# Substitutions in a minibinder against sarcosine oxidase subunit gamma

The target is sarcosine oxidase subunit gamma from Nitratireductor sp.

Target sequence: MADDPKSYDASTKWSPLPVWSDATMDGEGYSVRPVDGLCRLLVSGKTDAAIKAAMPRHKPVGFMGVTADENAVLQVARDRVLMVCAKPLDLAPGWHKAGYAVSPADDAWMCLELKGDNRLDMLAQGTSLDPRSASASAMVQFAGVGCLVHQTNDGRILLHVETGQAAYLWTWFAGAGL

Starting binder sequence: SEAKRVLRNLLGHLQRAPNDLEVLRAIVEFAKAIRAADRAGDTARLRELEDQIRAFARRKGLDPDKPN

Predicted complex (target, then binder):
Amino acid sequence: MADDPKSYDASTKWSPLPVWSDATMDGEGYSVRPVDGLCRLLVSGKTDAAIKAAMPRHKPVGFMGVTADENAVLQVARDRVLMVCAKPLDLAPGWHKAGYAVSPADDAWMCLELKGDNRLDMLAQGTSLDPRSASASAMVQFAGVGCLVHQTNDGRILLHVETGQAAYLWTWFAGAGL
Amino acid sequence: SEAKRVLRNLLGHLQRAPNDLEVLRAIVEFAKAIRAADRAGDTARLRELEDQIRAFARRKGLDPDKPN
Repeated sequence: MADDPKSYDASTKWSPLPVWSDATMDGEGYSVRPVDGLCRLLVSGKTDAAIKAAMPRHKPVGFMGVTADENAVLQVARDRVLMVCAKPLDLAPGWHKAGYAVSPADDAWMCLELKGDNRLDMLAQGTSLDPRSASASAMVQFAGVGCLVHQTNDGRILLHVETGQAAYLWTWFAGAGL
Repeated sequence: SEAKRVLRNLLGHLQRAPNDLEVLRAIVEFAKAIRAADRAGDTARLRELEDQIRAFARRKGLDPDKPN
């Protein structure tokens, strides 16, 4: 159960989820758990070139865009994507002459998985954005914080939140599901 | 329920101070207790929990009736 009790260094920044990552949060018809082990790169500029180089089988997805699994290219803004992969991405940090900049982002984000029959009801409590509508950006204000949100074809909603807000979002699911 | 409302107001504080571990733990424990009392139909327990949440908020210097 407790496979990572400490995930932050208080001397550099406070990162609050070591306690909550040990457990699934269960509510009425839904569950929430952290998804560990994801590698992340934030890419700005000519993102199509970066995708072709590092994740060529993936197209950028917007809010509630469907992916096969956790591996995804999440549209953040017009010229910015977050690349997420269960394995290390072979794309060097820094500026690339093809016209994009790469920033390591492994520890900048946390992923929460929301699943269950009531997952869409829970999503609706955090955002008024219609999950069935097409959207170019995966970035939404969810529960008052910015999240990149997509879903898998097996019925899991994946919410990526900046690490400094992850404890709030976890706790929001505990309170809002009442 | 009033217990749910005052707990959600405490969430507003956490949004502004997401590294307050005492508040994080308190919200999780209160939410579990509210869920159990609600499933049991135990309205006396829900009133106790409301009072406890209010007391906790005031100890943290917060107004339990304001969402931020």

Every structure and outcome here is computed, with a model's assessment of the interface standing in for an experiment.

## L14F

Problem: What does L14F, in the binder's first helix, do to the starting design?

Solution: It is predicted to weaken binding. Binder L14 rests against Y168 and T171 on a target helix, whereas the mutant cannot be placed reliably on the target. A rigid aromatic ring may fit poorly where leucine sits. The starting sequence remains the working design.

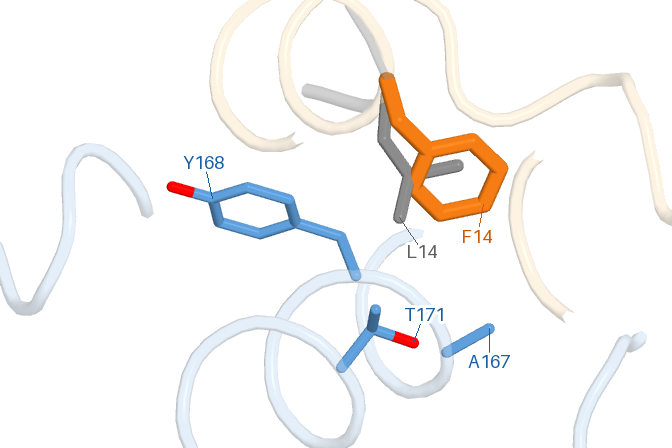
L14F laid onto the earlier pose near target A167, Y168 and T171, with the old side chain gray, the new one orange and target residues blue. Only one of the repeated predictions is pictured each time, with dashes for its possible hydrogen bonds; the text counts only contacts that most of the models share.

## L24Q

Problem: How does L24Q, in the binder's second helix, compare?

Solution: The mutant is predicted to bind better and becomes the working design. Leucine touches target A167 and T171, while glutamine keeps only T171. A polar side chain may be comfortable beside threonine, but no new hydrogen bond appears, and the contacts do not explain the gain.

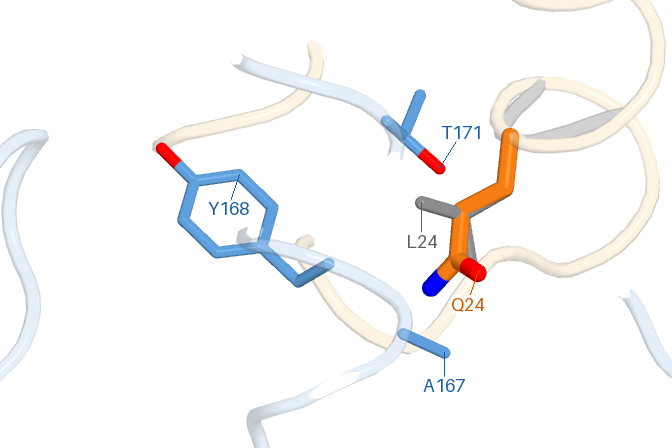
L24Q near target A167, Y168 and T171, with the old binder laid onto the new pose.

## A31L

Problem: What follows from A31L, farther along the second helix?

Solution: A predicted loss, so the working design stands. Binder A31 meets target A174, and with leucine the model finds no dependable arrangement of the complex. Facing alanines let helices approach closely, and a larger side chain plausibly holds them apart.

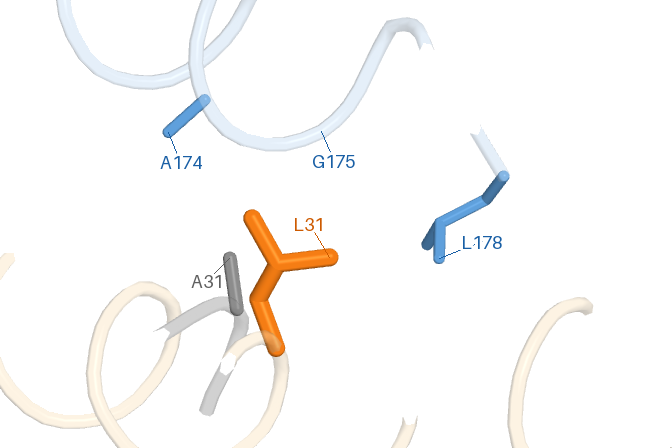
A31L beside target A174, G175 and L178.

## Q24T, A26L and I34M

Problem: How do Q24T, A26L and I34M, all in the second helix, fare together?

Solution: They are predicted to be severely damaging and are dropped. In the working design, Q24 touches target T171, I34 touches target L178, and A26 has no regular partner. The mutant's placement is too uncertain to show what replaces these contacts. Threonine favors helices less than glutamine, and methionine is more flexible than isoleucine, but no single substitution can be blamed.

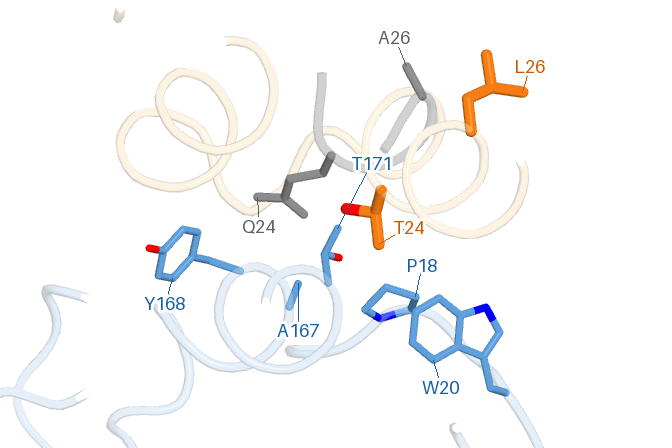
Q24T and A26L with target P18, W20, A167, Y168 and T171.

## Q15E

Problem: What happens with Q15E, late in the first helix?

Solution: It is predicted to be tolerated, with essentially no change. Binder Q15 lies against target Y168, while glutamate instead touches target W172 and hydrogen-bonds to it. A carboxylate is a natural acceptor for tryptophan's ring NH, yet exchanging one partner for another seems to bring no net benefit. The working design keeps Q15.

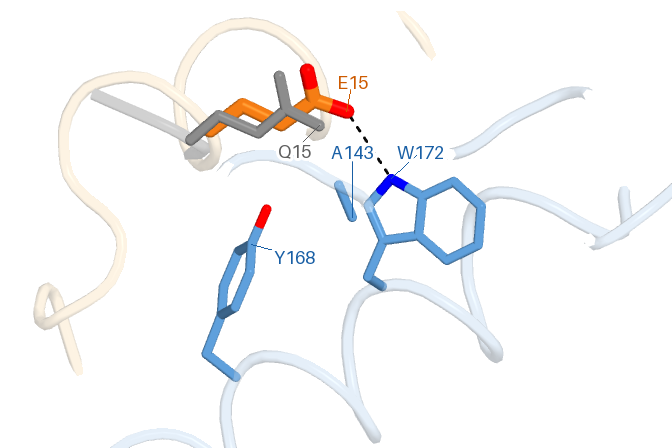
Q15E near target A143, Y168 and W172.

## K4R, L7G and Q24P

Problem: What is the combined effect of K4R and L7G in the first helix and Q24P in the second?

Solution: The mutant is about level by the score and is not adopted. Binder R4 keeps lysine's contact with target L178 and adds a salt bridge to target E28. Binder R8 gains a hydrogen bond to target Q125 and contact with target A176, while P24 still meets target T171.

Against this, G7 only grazes target L178, which leucine touched fully. Binder P18 leaves target Y168, and binder D38 comes near the like charge of target E28. Glycine and proline also tend to destabilize helices, so gains and costs may cancel.

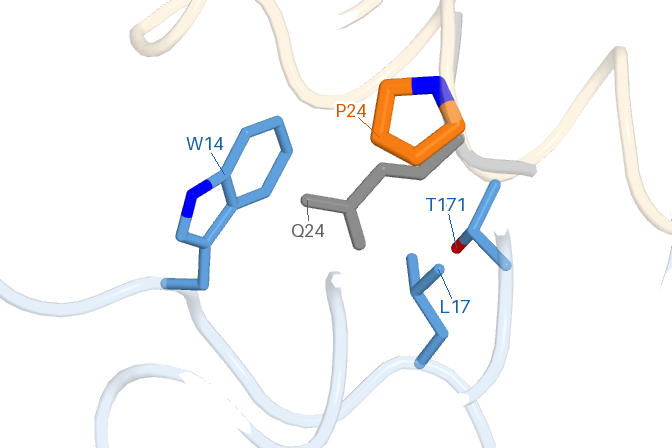
Q24P with target W14, L17 and T171, the old binder laid onto the new pose.

## L11I, E22L and R59I

Problem: What comes of L11I, E22L and R59I, one in each binder helix?

Solution: Together they are predicted to weaken binding, and none is kept. Binder L11 nestles against target W172, G175 and A176, while E22 and R59 make no lasting target contact. The mutant has no trustworthy docking position. Isoleucine branches closer to the backbone than leucine and may fit this patch badly, although the other substitutions could contribute.

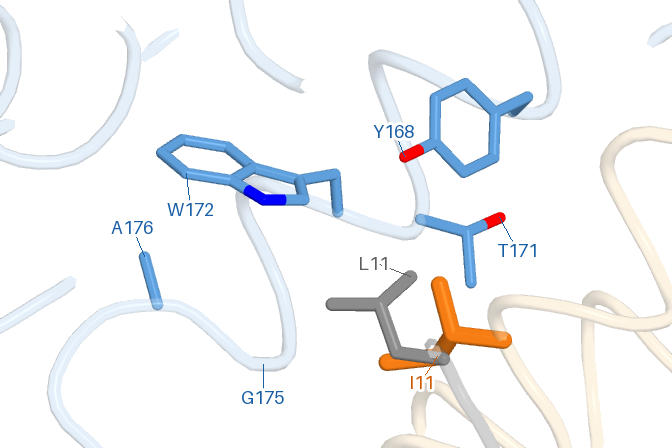
L11I among target Y168, T171, W172, G175 and A176.

## E22I, V23M and Q52E

Problem: How does the binder respond to E22I and V23M in the second helix, with Q52E in the third?

Solution: This mutant is superior by the score, and all three substitutions enter the working design. None of these positions consistently touches the target, before or after. Elsewhere, binder R8 gains contact with target A176, and binder Q24 reaches target A167. The substitutions may adjust how the binder's helices sit, but their separate contributions are unknown.

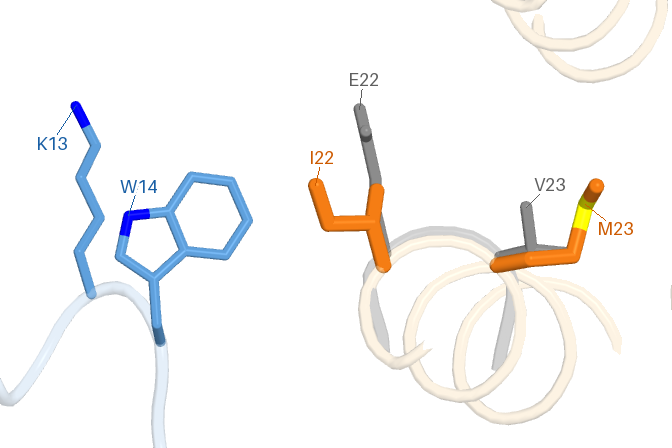
E22I and V23M with target K13 and W14.

## L11K

Problem: What does L11K do on its own in the first helix?

Solution: It is predicted to weaken binding greatly, and leucine stays. The contacts of binder L11 with target W172, G175 and A176 give way to a complex the model cannot settle. Burying a charge on this nonpolar patch is probably costly. Together with the isoleucine mutant, this suggests that both greasiness and shape matter here.

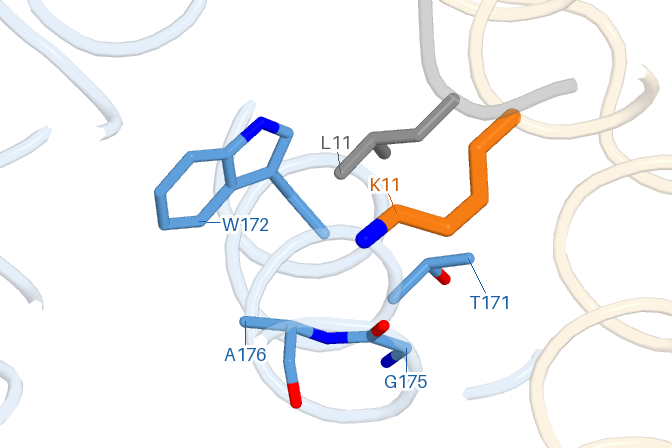
L11K beside target T171, W172, G175 and A176.

## R25Y, A31F and R35H

Problem: What results from placing R25Y, A31F and R35H along the second helix?

Solution: The result is a large predicted loss, and the working design is unchanged. Binder R25 touches target W14 and S15 and hydrogen-bonds to the W14 backbone, whereas Y25 has no steady partner. Binder R35 touches target L178 and bonds to the target A174 backbone; H35 instead bonds to the target W14 backbone and touches target S15 and P16.

Binder F31 extends alanine's contact with target A174 to target W14, S15 and T171, but the binder now sits differently. Bulk at 31 may displace it, consistent with A31L, though losing the arginines could matter too.

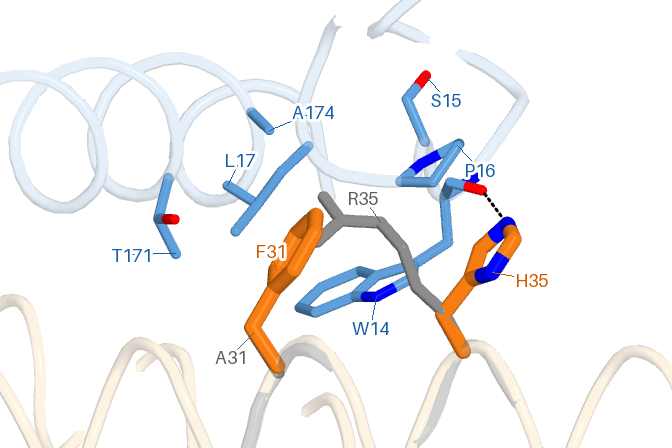
R35H and A31F with target W14, S15, P16, L17, T171 and A174, the old binder laid onto the new pose.

## R8S

Problem: What is the effect of R8S in the first helix?

Solution: The mutant is predicted to bind worse, so R8 is retained. Arginine touches target A176 and hydrogen-bonds to the backbone of target A176 and L178. Serine maintains none of this, and binder L7 also loses target L178. Serine is probably too short to reach backbone oxygens at the end of the target chain.

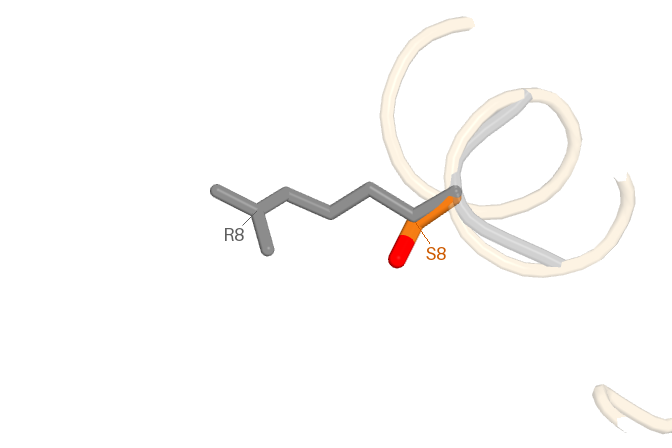
R8S with the old binder laid onto the new pose and no target residue close enough to draw.

## R8Y, N19S and I22L

Problem: How does R8Y fare alongside N19S, in the loop after the first helix, and I22L?

Solution: The mutant is far inferior by the score and is set aside. Binder Y8 touches target G175 and bonds to its backbone, replacing arginine's bonds to target A176 and L178. S19 loses asparagine's faint contact with target G164, and position 22 still has no regular partner.

The binder shifts: its Q15 bonds to the target G144 backbone and its P18 meets target Q165. Meanwhile, binder L7 loses target L178, and binder L11 loses target G175 and A176. Losing arginine's anchorage could explain the shift, but R8Y is not tested alone.

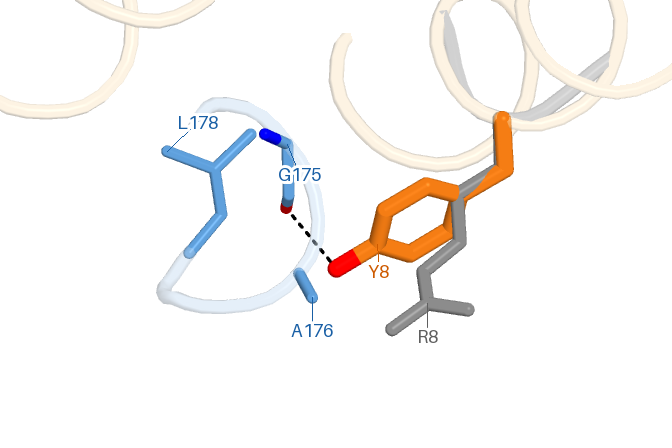
R8Y near target G175, A176 and L178, with the old binder laid onto the new pose.

## L11F, L14Q and I27V

Problem: What happens when L11F and L14Q in the first helix join I27V in the second?

Solution: The combination is predicted to be highly damaging and is discarded. Binder L11 covers target W172, G175 and A176, binder L14 meets target Y168 and T171, and binder I27 also meets T171. No reliable complex emerges for the mutant. Making these residues respectively larger, more polar and smaller probably spoils a shared nonpolar surface, though their effects cannot be separated.

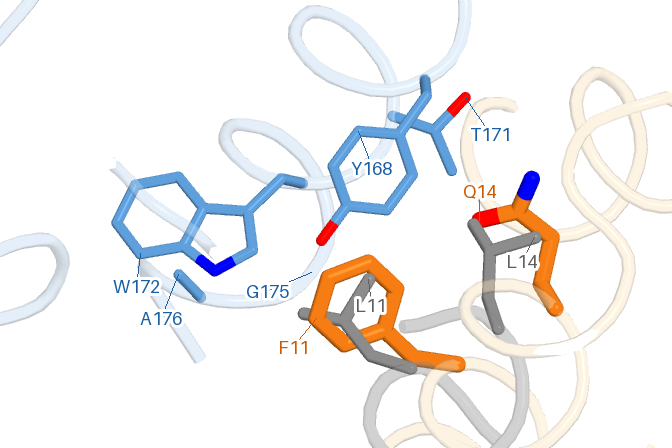
L11F and L14Q with target Y168, T171, W172, G175 and A176.

## K32E

Problem: What does the charge reversal K32E do in the second helix?

Solution: It is predicted to strengthen binding and joins the working design. Neither lysine nor glutamate holds a contact with the target, so contacts offer no explanation. A change in the binder's own charge balance is one possibility.

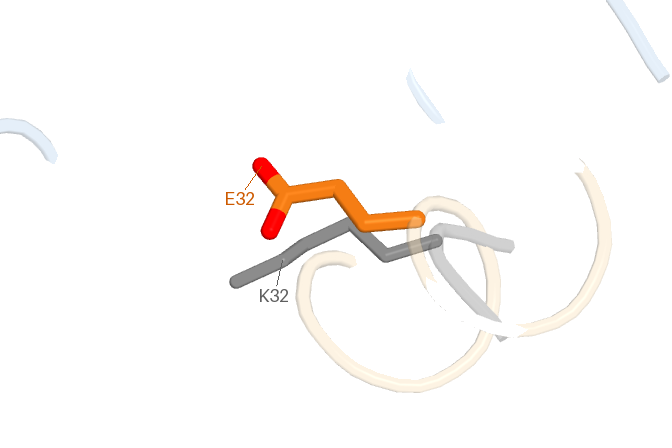
K32E, with no target residue close enough to draw.

## L14M

Problem: How does L14M, in the first helix, compare with the working design?

Solution: The mutant is predicted to bind much worse, and L14 remains. Methionine keeps leucine's contacts with target Y168 and T171 and adds target W172, while binder Q24 loses target A167. Reaching more residues need not mean fitting better. With phenylalanine also unfavorable, this site appears to prefer leucine's compact, branched shape.

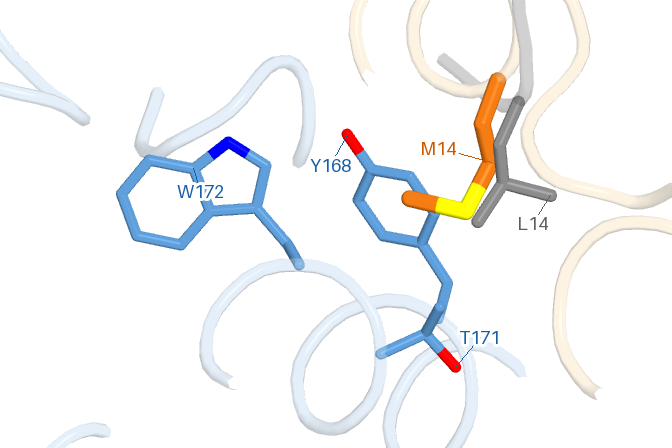
L14M beside target Y168, T171 and W172.

## L7A, Q15E and L21V

Problem: What do L7A and Q15E in the first helix do together with L21V in the second?

Solution: They are predicted to be advantageous and are carried forward. Binder A7 only brushes target L178, where leucine made full contact, but binder R8 and A31 now touch that residue. Binder V21 rests on target P16, replacing leucine's slight contact with target W14.

Binder E15 lies against target Y168 as glutamine did, without the W172 hydrogen bond seen earlier. The smaller side chains may let the binder settle closer. Q15E alone was neutral in an earlier design, and none of the three can be credited individually.

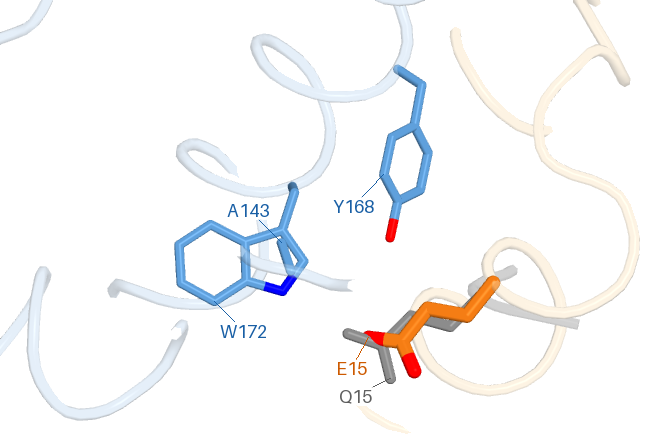
Q15E with target A143, Y168 and W172.

## What the target wants from a binder

The best design overall carries L7A, Q15E, L21V, E22I, V23M, L24Q, K32E and Q52E. It is predicted to bind far better than the start, with a confidently modelled interface.

Final binder sequence: SEAKRVARNLLGHLERAPNDVIMQRAIVEFAEAIRAADRAGDTARLRELEDEIRAFARRKGLDPDKPN

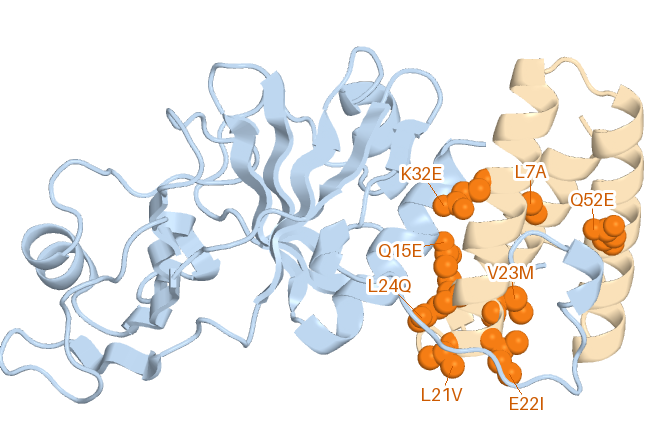
The whole final complex, with the target pale blue, the binder pale orange and side chains that differ from the start as orange spheres.

The predictions favor a close, largely nonpolar fit along the target helix from A167 to A176. They favor leucine at binder 11, against target W172, G175 and A176, and at binder 14, against target Y168 and T171. Binder I27 and V28 add nonpolar cover for T171, while glutamine is preferred to leucine at binder 24. A small alanine suits binder 31, opposite target A174.

Around this center, the predictions favor a long hydrogen-bond donor at binder 8, where arginine reaches the target L178 backbone. Binder K4, I34 and R35 also surround L178, with R35 bonding to the target A174 backbone, though none is tested alone. Binder 15 accepts glutamine or glutamate, and glutamate is favored over lysine at binder 32 despite making no steady contact.

The predictions argue against charge at binder 11, phenylalanine or methionine at 14, bulk at 31 and a short side chain at 8. Extra contacts alone are no guide to a better predicted fit.